Q: The target is methylated-DNA--protein-cysteine methyltransferase from Pyrococcus furiosus.

Target sequence: MILEVRKFQVKNKAVYIGTLSEDKIFGIIFSIDEPEVIRHRIPTLINFLEKRLNKKLEIKEGNSGFSDVVFKTLIGKISNEEAAEFIEVSYLTKFERKLYIYLVENVKRGEVITYGELAKILNTSSRAVGAAVKRNPYPIIVPCHRVIGRKNPYLYTPKPEYKKFLLEVEGWTS

Starting minibinder: MTMKELLELVKEAYKNNDRDRIIELWRMVVKDYYESEKTPEFMKDEKEAVRIVLKFYGIPGLKLD

Co-folded model of the target and the binder:
């Protein structure tokens, strides 16, 4: 499995994008002005994938080109639907796949949806939606940053400033 | 637990090739990074812990230029 990490300038921020991939993207990590966040998230992403795939992964640093797909999605040069063709979804649960496909297809750049609205659509609880959003292995491509709390847009968000940046790049402000 | 104590446990887990222990300790290293004052001594120990864990996963020289 190839780890590619690249730095991009988006507005006045340094955006670091990392991908773990084979023929498709298995997982994405990113950071904004904080290169140490990439280093902190790589072992956690590897462990997540090893549990889902039920095997030890052999990691090699390289140039896959998939970080450019994520970058183009971030800046709106390709759609989330176009980018979703590049992600590996075979290890997802049925619920995760249903939720992530819904977001890719129905919540466009510059739009948002609440956890409650999404829970109603998927016939599930807001807690279940929140958990699946938090564990999204394809940030930016699967636009979980567009899922917001009705009173607190950053509900269930470990790094609210990253979500704020992604939404602002897309032209949404609370 | 201090970052120095975490580093010593990471070294032991690496020596023992203990993958489950490595990820357990890693979560503590990451948590401590965000909760602690970043003195020069802390940062030295944190960087070494990061280096060892990345090396364990086969990516020892990750650069972000």
């Amino acid at each position: 499995m190839i780890l590619e990490v690249r730095k991009f300038q988006v507005k006045n921020k340094a955006v670091y994008i990392g991908t773990l991939s084979e023929d498709k993207i298995f997982g994405i990590i990113f950071s904004i002005d904080e290169p140490e966040v990439i280093r902190h998230r790589i072992p956690t992403l590897i462990n997540f994938l090893e549990k889902r795939l039920n095997k030890k992964l052999e990691i090699k640093e390289g140039n896959s080109g998939f970080s450019d797909v994520v970058f183009k999605t971030l800046i709106g040069k390709i759609s989330n639907e176009e980018a979703a063709e590049f992600i590996e979804v075979s290890y997802l649960t049925k619920f995760e796949r249903k939720l992530y496909i819904y977001l890719v297809e129905n919540v466009k750049r510059g739009e948002v949806i609440t956890y409650g609205e999404l829970a109603k659509i998927l016939n599930t609880s807001s807690r279940a939606v929140g958990a699946a959003v938090k564990r999204n292995p394809y940030p930016i491509i699967v636009p979980c940053h567009r899922v917001i709390g009705r009173k607190n847009p950053y509900l269930y968000t470990p790094k609210p400033e990253y979500k704020k940046f992604l939404l602002e790049v897309e032209g949404w402000t609370s | 637990m201090t970052m120095k104590e975490l580093l010593e446990l990471v070294k032991e887990a690496y020596k023992n090739n203990d993958r489950d222990r490595i990820i357990e300790l890693w979560r503590m290293v990451v948590k401590d990074y965000y909760e602690s004052e970043k003195t020069p001594e802390f940062m030295k120990d944190e960087k070494e812990a990061v280096r060892i864990v990345l090396k364990f996963y086969g990516i020892p020289g990750l650069k972000l230029d």

Every structure and binding effect discussed here is predicted by computation, not measured.

What do R21K and R27K, in the binder's helix 2, do?

A: The candidate scores below the starting design, which remains the reference. Position 21 has no steady target contact with either side chain. R27 grazes target N47, whereas K27 sits near target K51. Repulsion between the lysines may contribute, though neither edit is isolated.

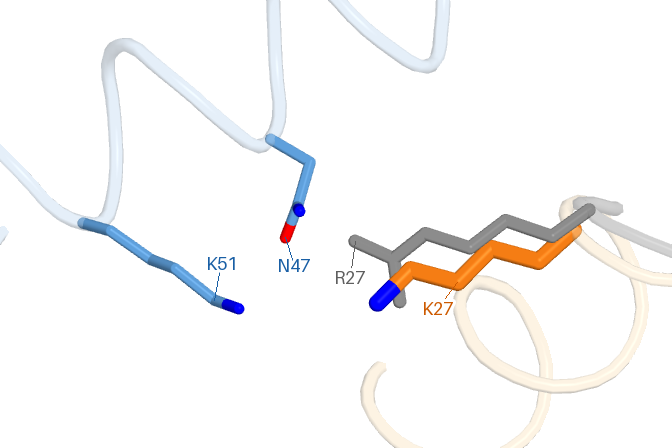
R27K beside target N47 and K51, with the old side chain gray, the new one orange and target residues blue. Each close-up shows one of several predicted models, with close polar atoms joined by dashes; the text counts only contacts that most of the models share.

Q: How about E46S in helix 3 and I59K in the loop after it?

A: This scores far below the reference. E46 gives up its hydrogen bond to target H40, and binder I59 its packing against target L3, I42, I59 and E61. Neither replacement finds a steady partner; lysine probably suits that largely nonpolar patch poorly.

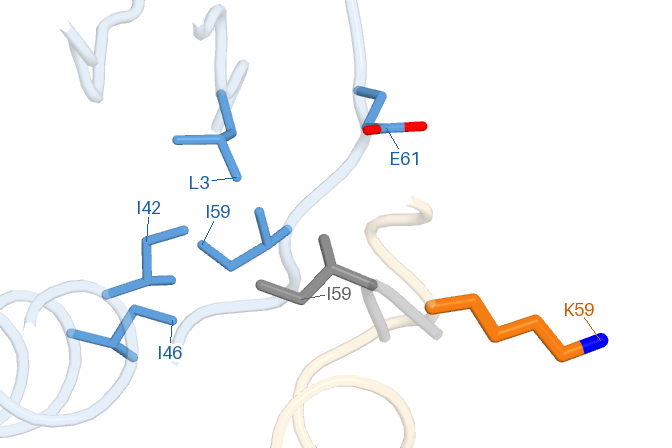
I59K with target L3, I42, I46, I59 and E61.

Q: And R19Y in helix 2, with E46N?

A: The pair scores far below the reference. R19 originally forms a salt bridge with target E50, and E46 bonds to target H40. The edited binder cannot be placed reliably, so no new contacts explain the drop.

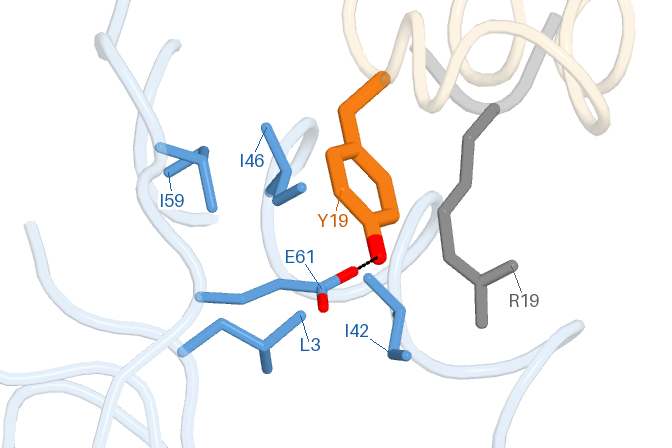
R19Y, with the old binder laid onto the new pose, and target L3, I42, I46, I59 and E61.

Q: What comes of Y34Q in helix 2 and L54K in helix 3?

A: They score level with the reference and are not kept. Q34 loses tyrosine's hydrogen bond and packing with target H40. K54 trades leucine's packing against target R39 and P43 for a positive charge near that arginine. New contacts from binder I59 and P60 may compensate.

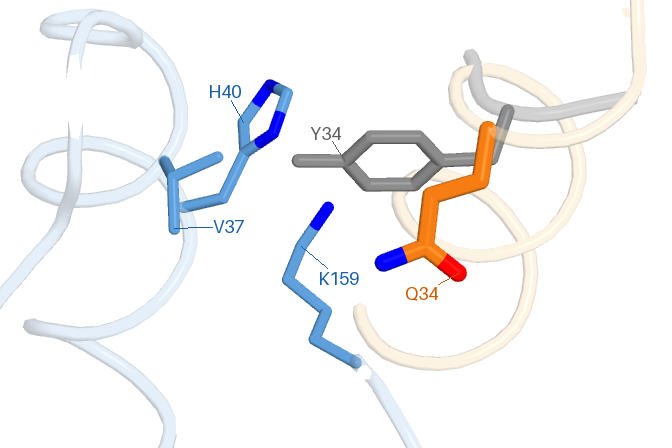
Y34Q with target V37, H40 and K159.

Q: What about R19S with L54D?

A: This candidate scores above the reference and replaces it. S19 drops the salt bridge to target E50, but also removes a positive charge near target K56, which now bonds to the backbone of binder F56. D54 loses leucine's packing and only grazes target P43. Relieved repulsion might help, but neither edit can take the credit alone.

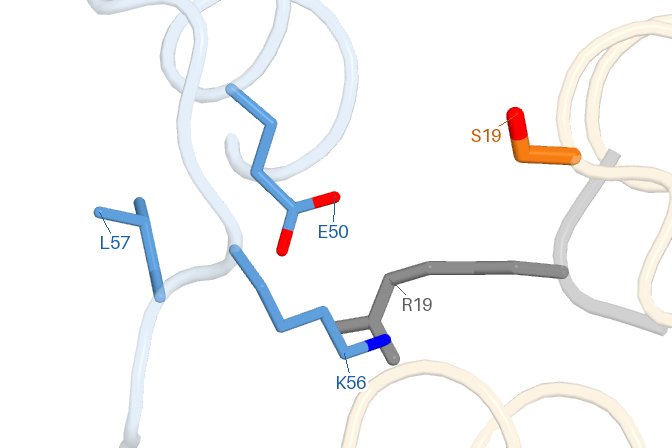
R19S with target E50, K56 and L57.

Q: How do the loop edits S36G and P60E fare?

A: They score below the reference. Position 36 has no steady contact either way. P60 rests against target L3, I59 and E61, while E60 engages nothing steadily, and binder L62 loses its contacts too. Proline's rigid ring may help hold this loop in place.

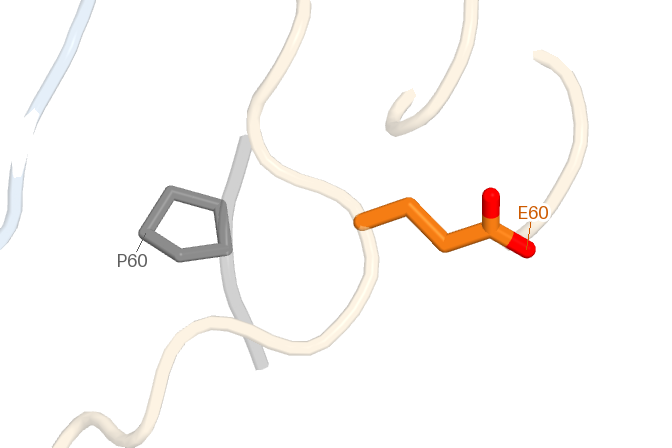
P60E, with the old binder laid onto the new pose and no target residue close enough to draw.

Q: What does L62R do alone in that last loop?

A: It scores far below the reference. Leucine lies against target L3 and V5, with its backbone bonded to target R39. Arginine merely brushes that R39, and the binder sits differently. A long, charged side chain seems ill suited to these nonpolar strand residues.

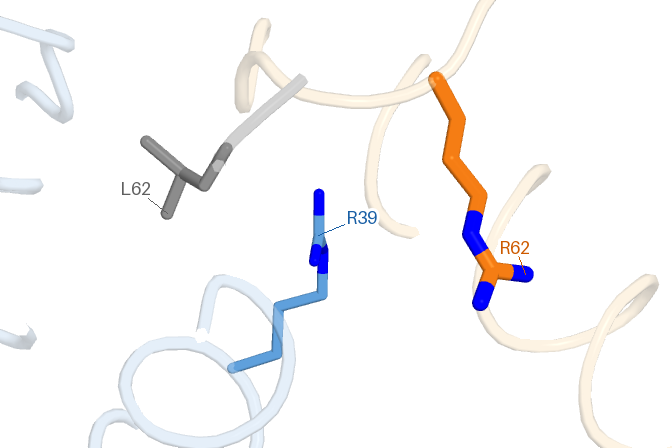
L62R near target R39, with the old binder laid onto the new pose.

Q: And Y34D, with M43L in helix 3?

A: Together they score far below the reference. D34 loses tyrosine's hold on target H40 and the pose changes, while binder position 43 has no steady contact before or after. The Y34Q candidate tolerates losing that hold, so the loss alone is an incomplete explanation.

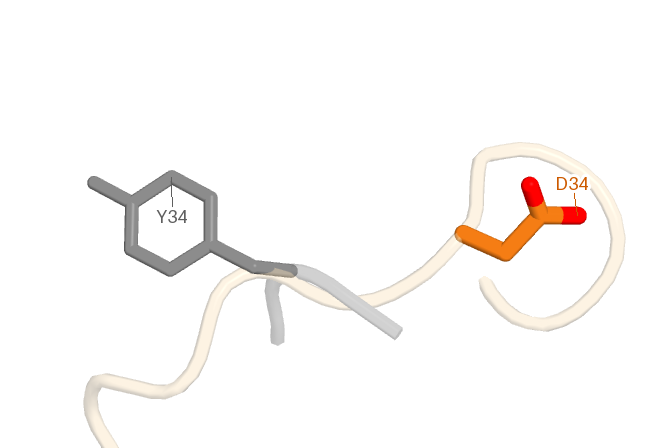
Y34D, with the old binder laid onto the new pose and no target residue near enough to show.

Q: What happens with D20N in helix 2 and L62F?

A: The result scores far below the reference. Neutral N20 cannot keep aspartate's salt bridge to target K51. The binder shifts, with F62 meeting target P35, E36 and R39 instead of L3 and V5. Either edit could drive the shift.

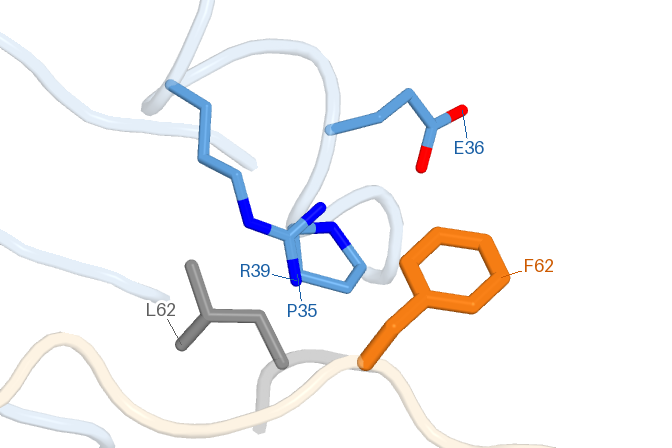
L62F with target P35, E36 and R39, the old binder laid onto the new pose.

Q: How about I23Q in helix 2 and F56D in helix 3?

A: That scores far below the reference. Beforehand, I23 leans on target N47 and the F56 backbone bonds to target K56. Both edits replace nonpolar side chains with polar ones, but the new placement is too uncertain to show a cause.

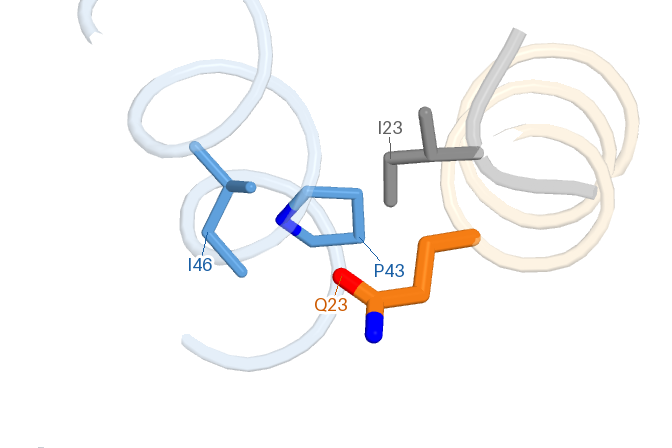
I23Q with target P43 and I46, the old binder laid onto the new pose.

Q: What about W26H in helix 2 with E46Y?

A: Scoring above the reference, this candidate takes its place. H26 preserves tryptophan's packing against target H40 and P43 and its bond to the H40 backbone. Where E46 only grazes target H40, Y46 hydrogen-bonds to target E36 and H40. A longer, neutral donor plausibly suits that acidic neighbor better, although the edits are not separated.

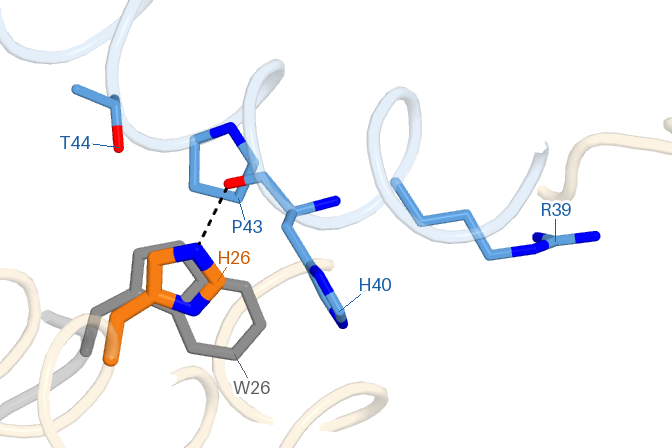
W26H with target R39, H40, P43 and T44.

Q: And H26W together with P60T?

A: This probably scores below the reference, which stays. W26 makes the same contacts as histidine. T60 exchanges proline's packing against target L3 and E61 for a backbone bond to that glutamate. The lost packing may matter, but contacts also change elsewhere.

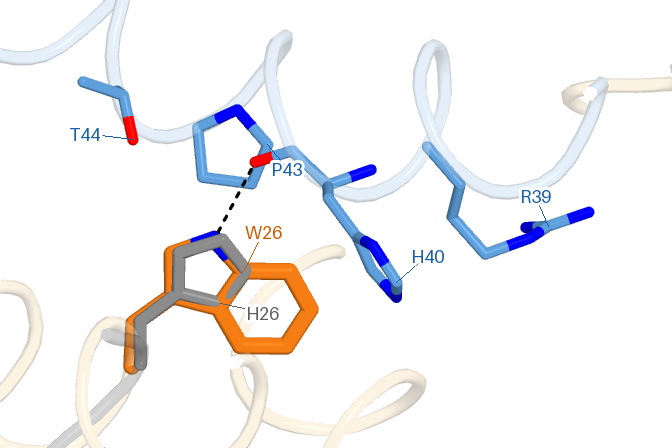
H26W with target R39, H40, P43 and T44.

Q: What does S19R do by itself?

A: It scores about even with the reference and is not kept. Serine has no steady contact; arginine regains the salt bridge to target E50 but again approaches target K56. Attraction and repulsion may cancel, and serine shows no clear advantage here.

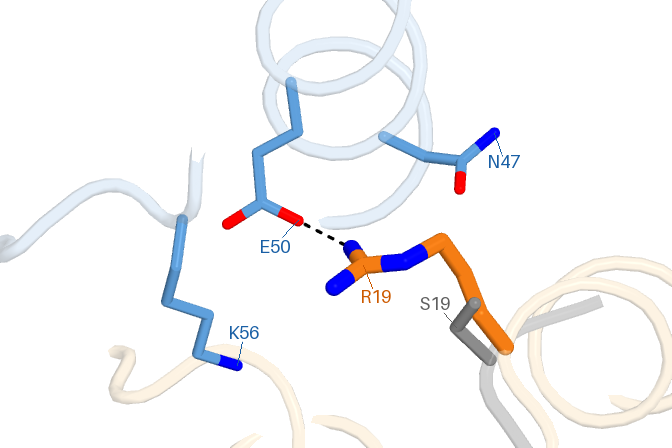
S19R with target N47, E50 and K56.

Q: How do R27K and D54L fare?

A: They score level with the reference, so it stands. Position 27 has no steady partner either way. Unlike aspartate, L54 nestles against target R39, I42 and P43, but binder D20 loses its salt bridge to target K51, possibly offsetting the added packing.

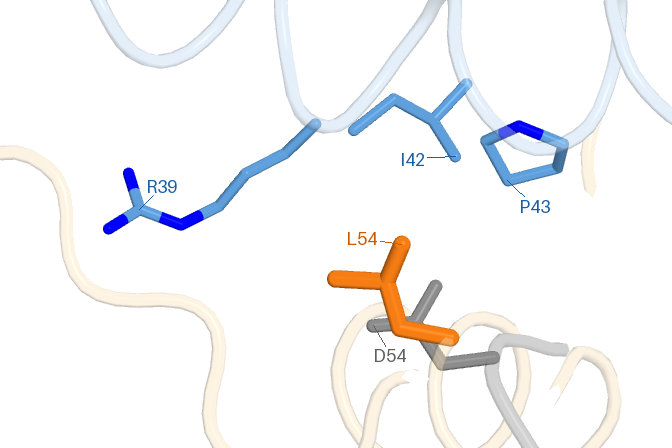
D54L with target R39, I42 and P43.

Q: And S19R with D32A in helix 2?

A: The candidate scores much like the reference, and neither edit is kept. R19 adds hydrogen bonds to target N47, a salt bridge to target E50 and packing against target K51, while position 32 stays unengaged. These contacts do not explain the lack of gain.

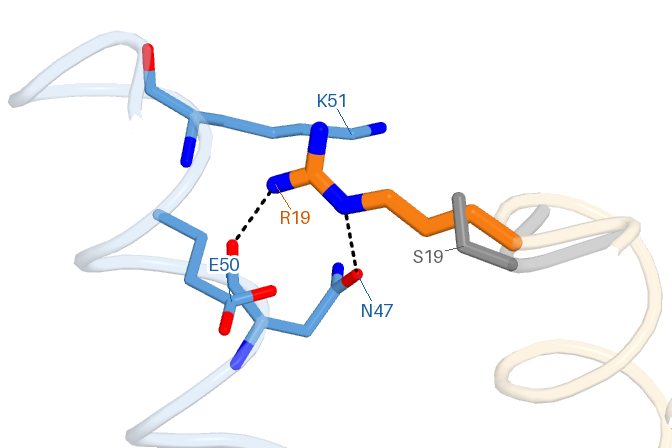
S19R with target N47, E50 and K51.

Q: What about G58F and L62I in the last loop?

A: They score far below the reference. F58 gains contact with target K56, and I62 keeps leucine's partners while adding target E61, so the contacts do not explain it. Losing glycine's flexibility or adding isoleucine's branching near the backbone might strain the loop.

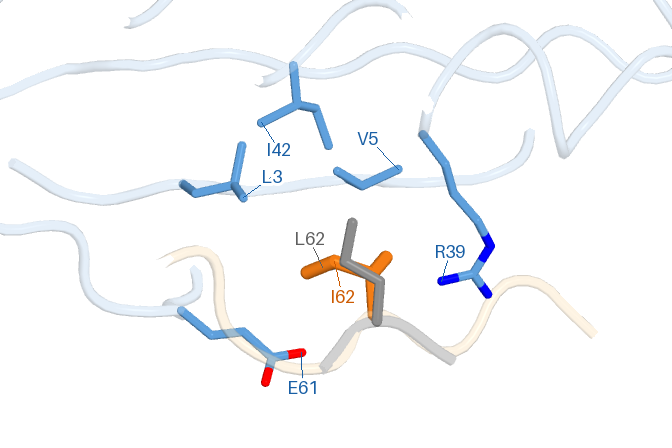
L62I with target L3, V5, R39, I42 and E61.

Q: What does G61Y do in the same loop?

A: It scores slightly above the reference and is carried forward. Glycine skims target E61, and tyrosine only lightly meets target R39 and E61. Such faint contacts leave the small gain unexplained.

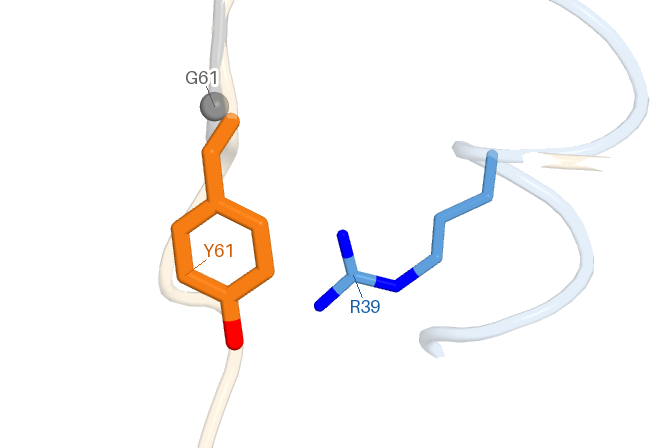
G61Y with target R39.

Q: How about H26W with L62F?

A: The two score on a par with the reference, which is retained. W26 matches histidine's contacts. F62 keeps the backbone bond to target R39 and spreads its packing from target L3 to V5, I38, R39 and I42. Phenylalanine can therefore fit, suggesting that its earlier drop involves D20N or the different surrounding sequence.

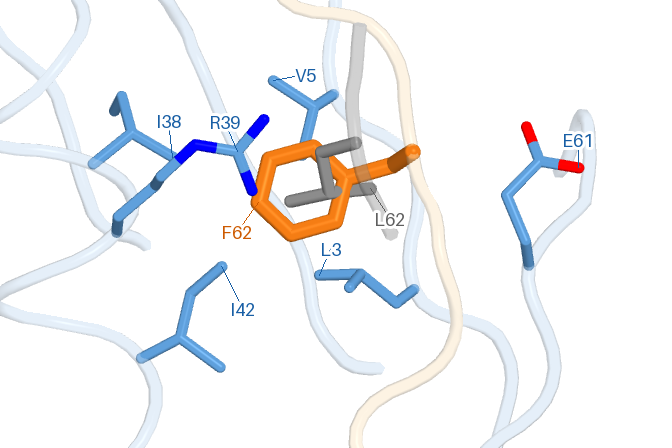
L62F with target L3, V5, I38, R39, I42 and E61.

Q: And I23R, with L64Q near the binder's end?

A: This scores far below the reference. R23 loses contact with target P43 and brings positive charge near target K51, whose salt bridge with binder D20 disappears. Q64 keeps target R39 but loses leucine's packing against target V5, P35 and I38 and its backbone bond to target Y16. Both polar replacements plausibly cost something.

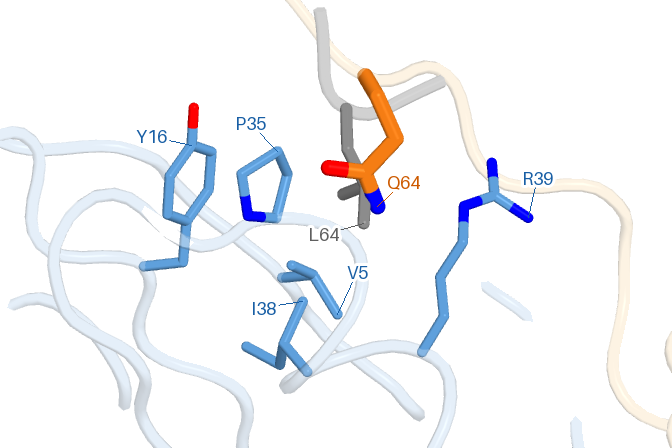
L64Q with target V5, Y16, P35, I38 and R39.

Q: Which design is best overall?

A: The one carrying R19S, W26H, E46Y, L54D and G61Y. It scores far above the start, and its interface is predicted with confidence.

Final sequence: MTMKELLELVKEAYKNNDSDRIIELHRMVVKDYYESEKTPEFMKDYKEAVRIVDKFYGIPYLKLD

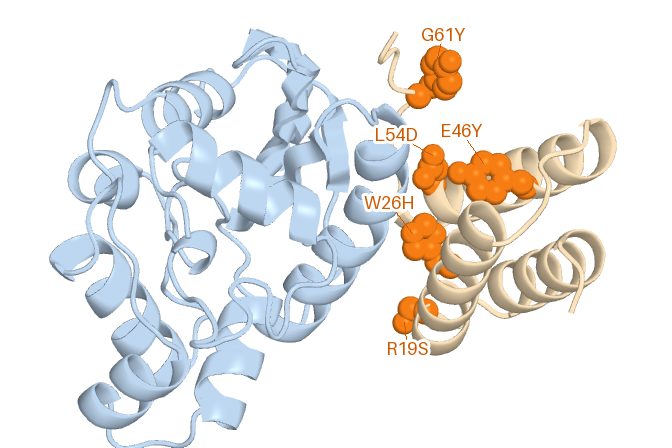
The final complex, with the target pale blue, the binder pale orange and side chains that differ from the start as orange spheres.

Q: What does this target want from a binder?

A: The predictions favor hydrogen-bonding rings around target H40: histidine or tryptophan at binder position 26, and tyrosines at 34 and 46, the latter also reaching target E36. Further along that target helix, binder I23, V53 and Y57 cover target P43, and acidic binder D20 pairs with target K51.

They also favor a nonpolar final loop, with binder I59, P60, L62 and L64 covering target L3, V5, I38 and I42. Phenylalanine at 62 is tolerated in one setting. Binder positions 19 and 54 are more permissive, and extra contacts there bring no clear gain in predicted binding.

The clearest thing to avoid is arginine at binder position 62. Paired edits also argue, less directly, against polar or charged replacements at binder positions 23, 59, 60 and 64, aspartate at 34, small polar residues at 46, and G58F combined with L62I.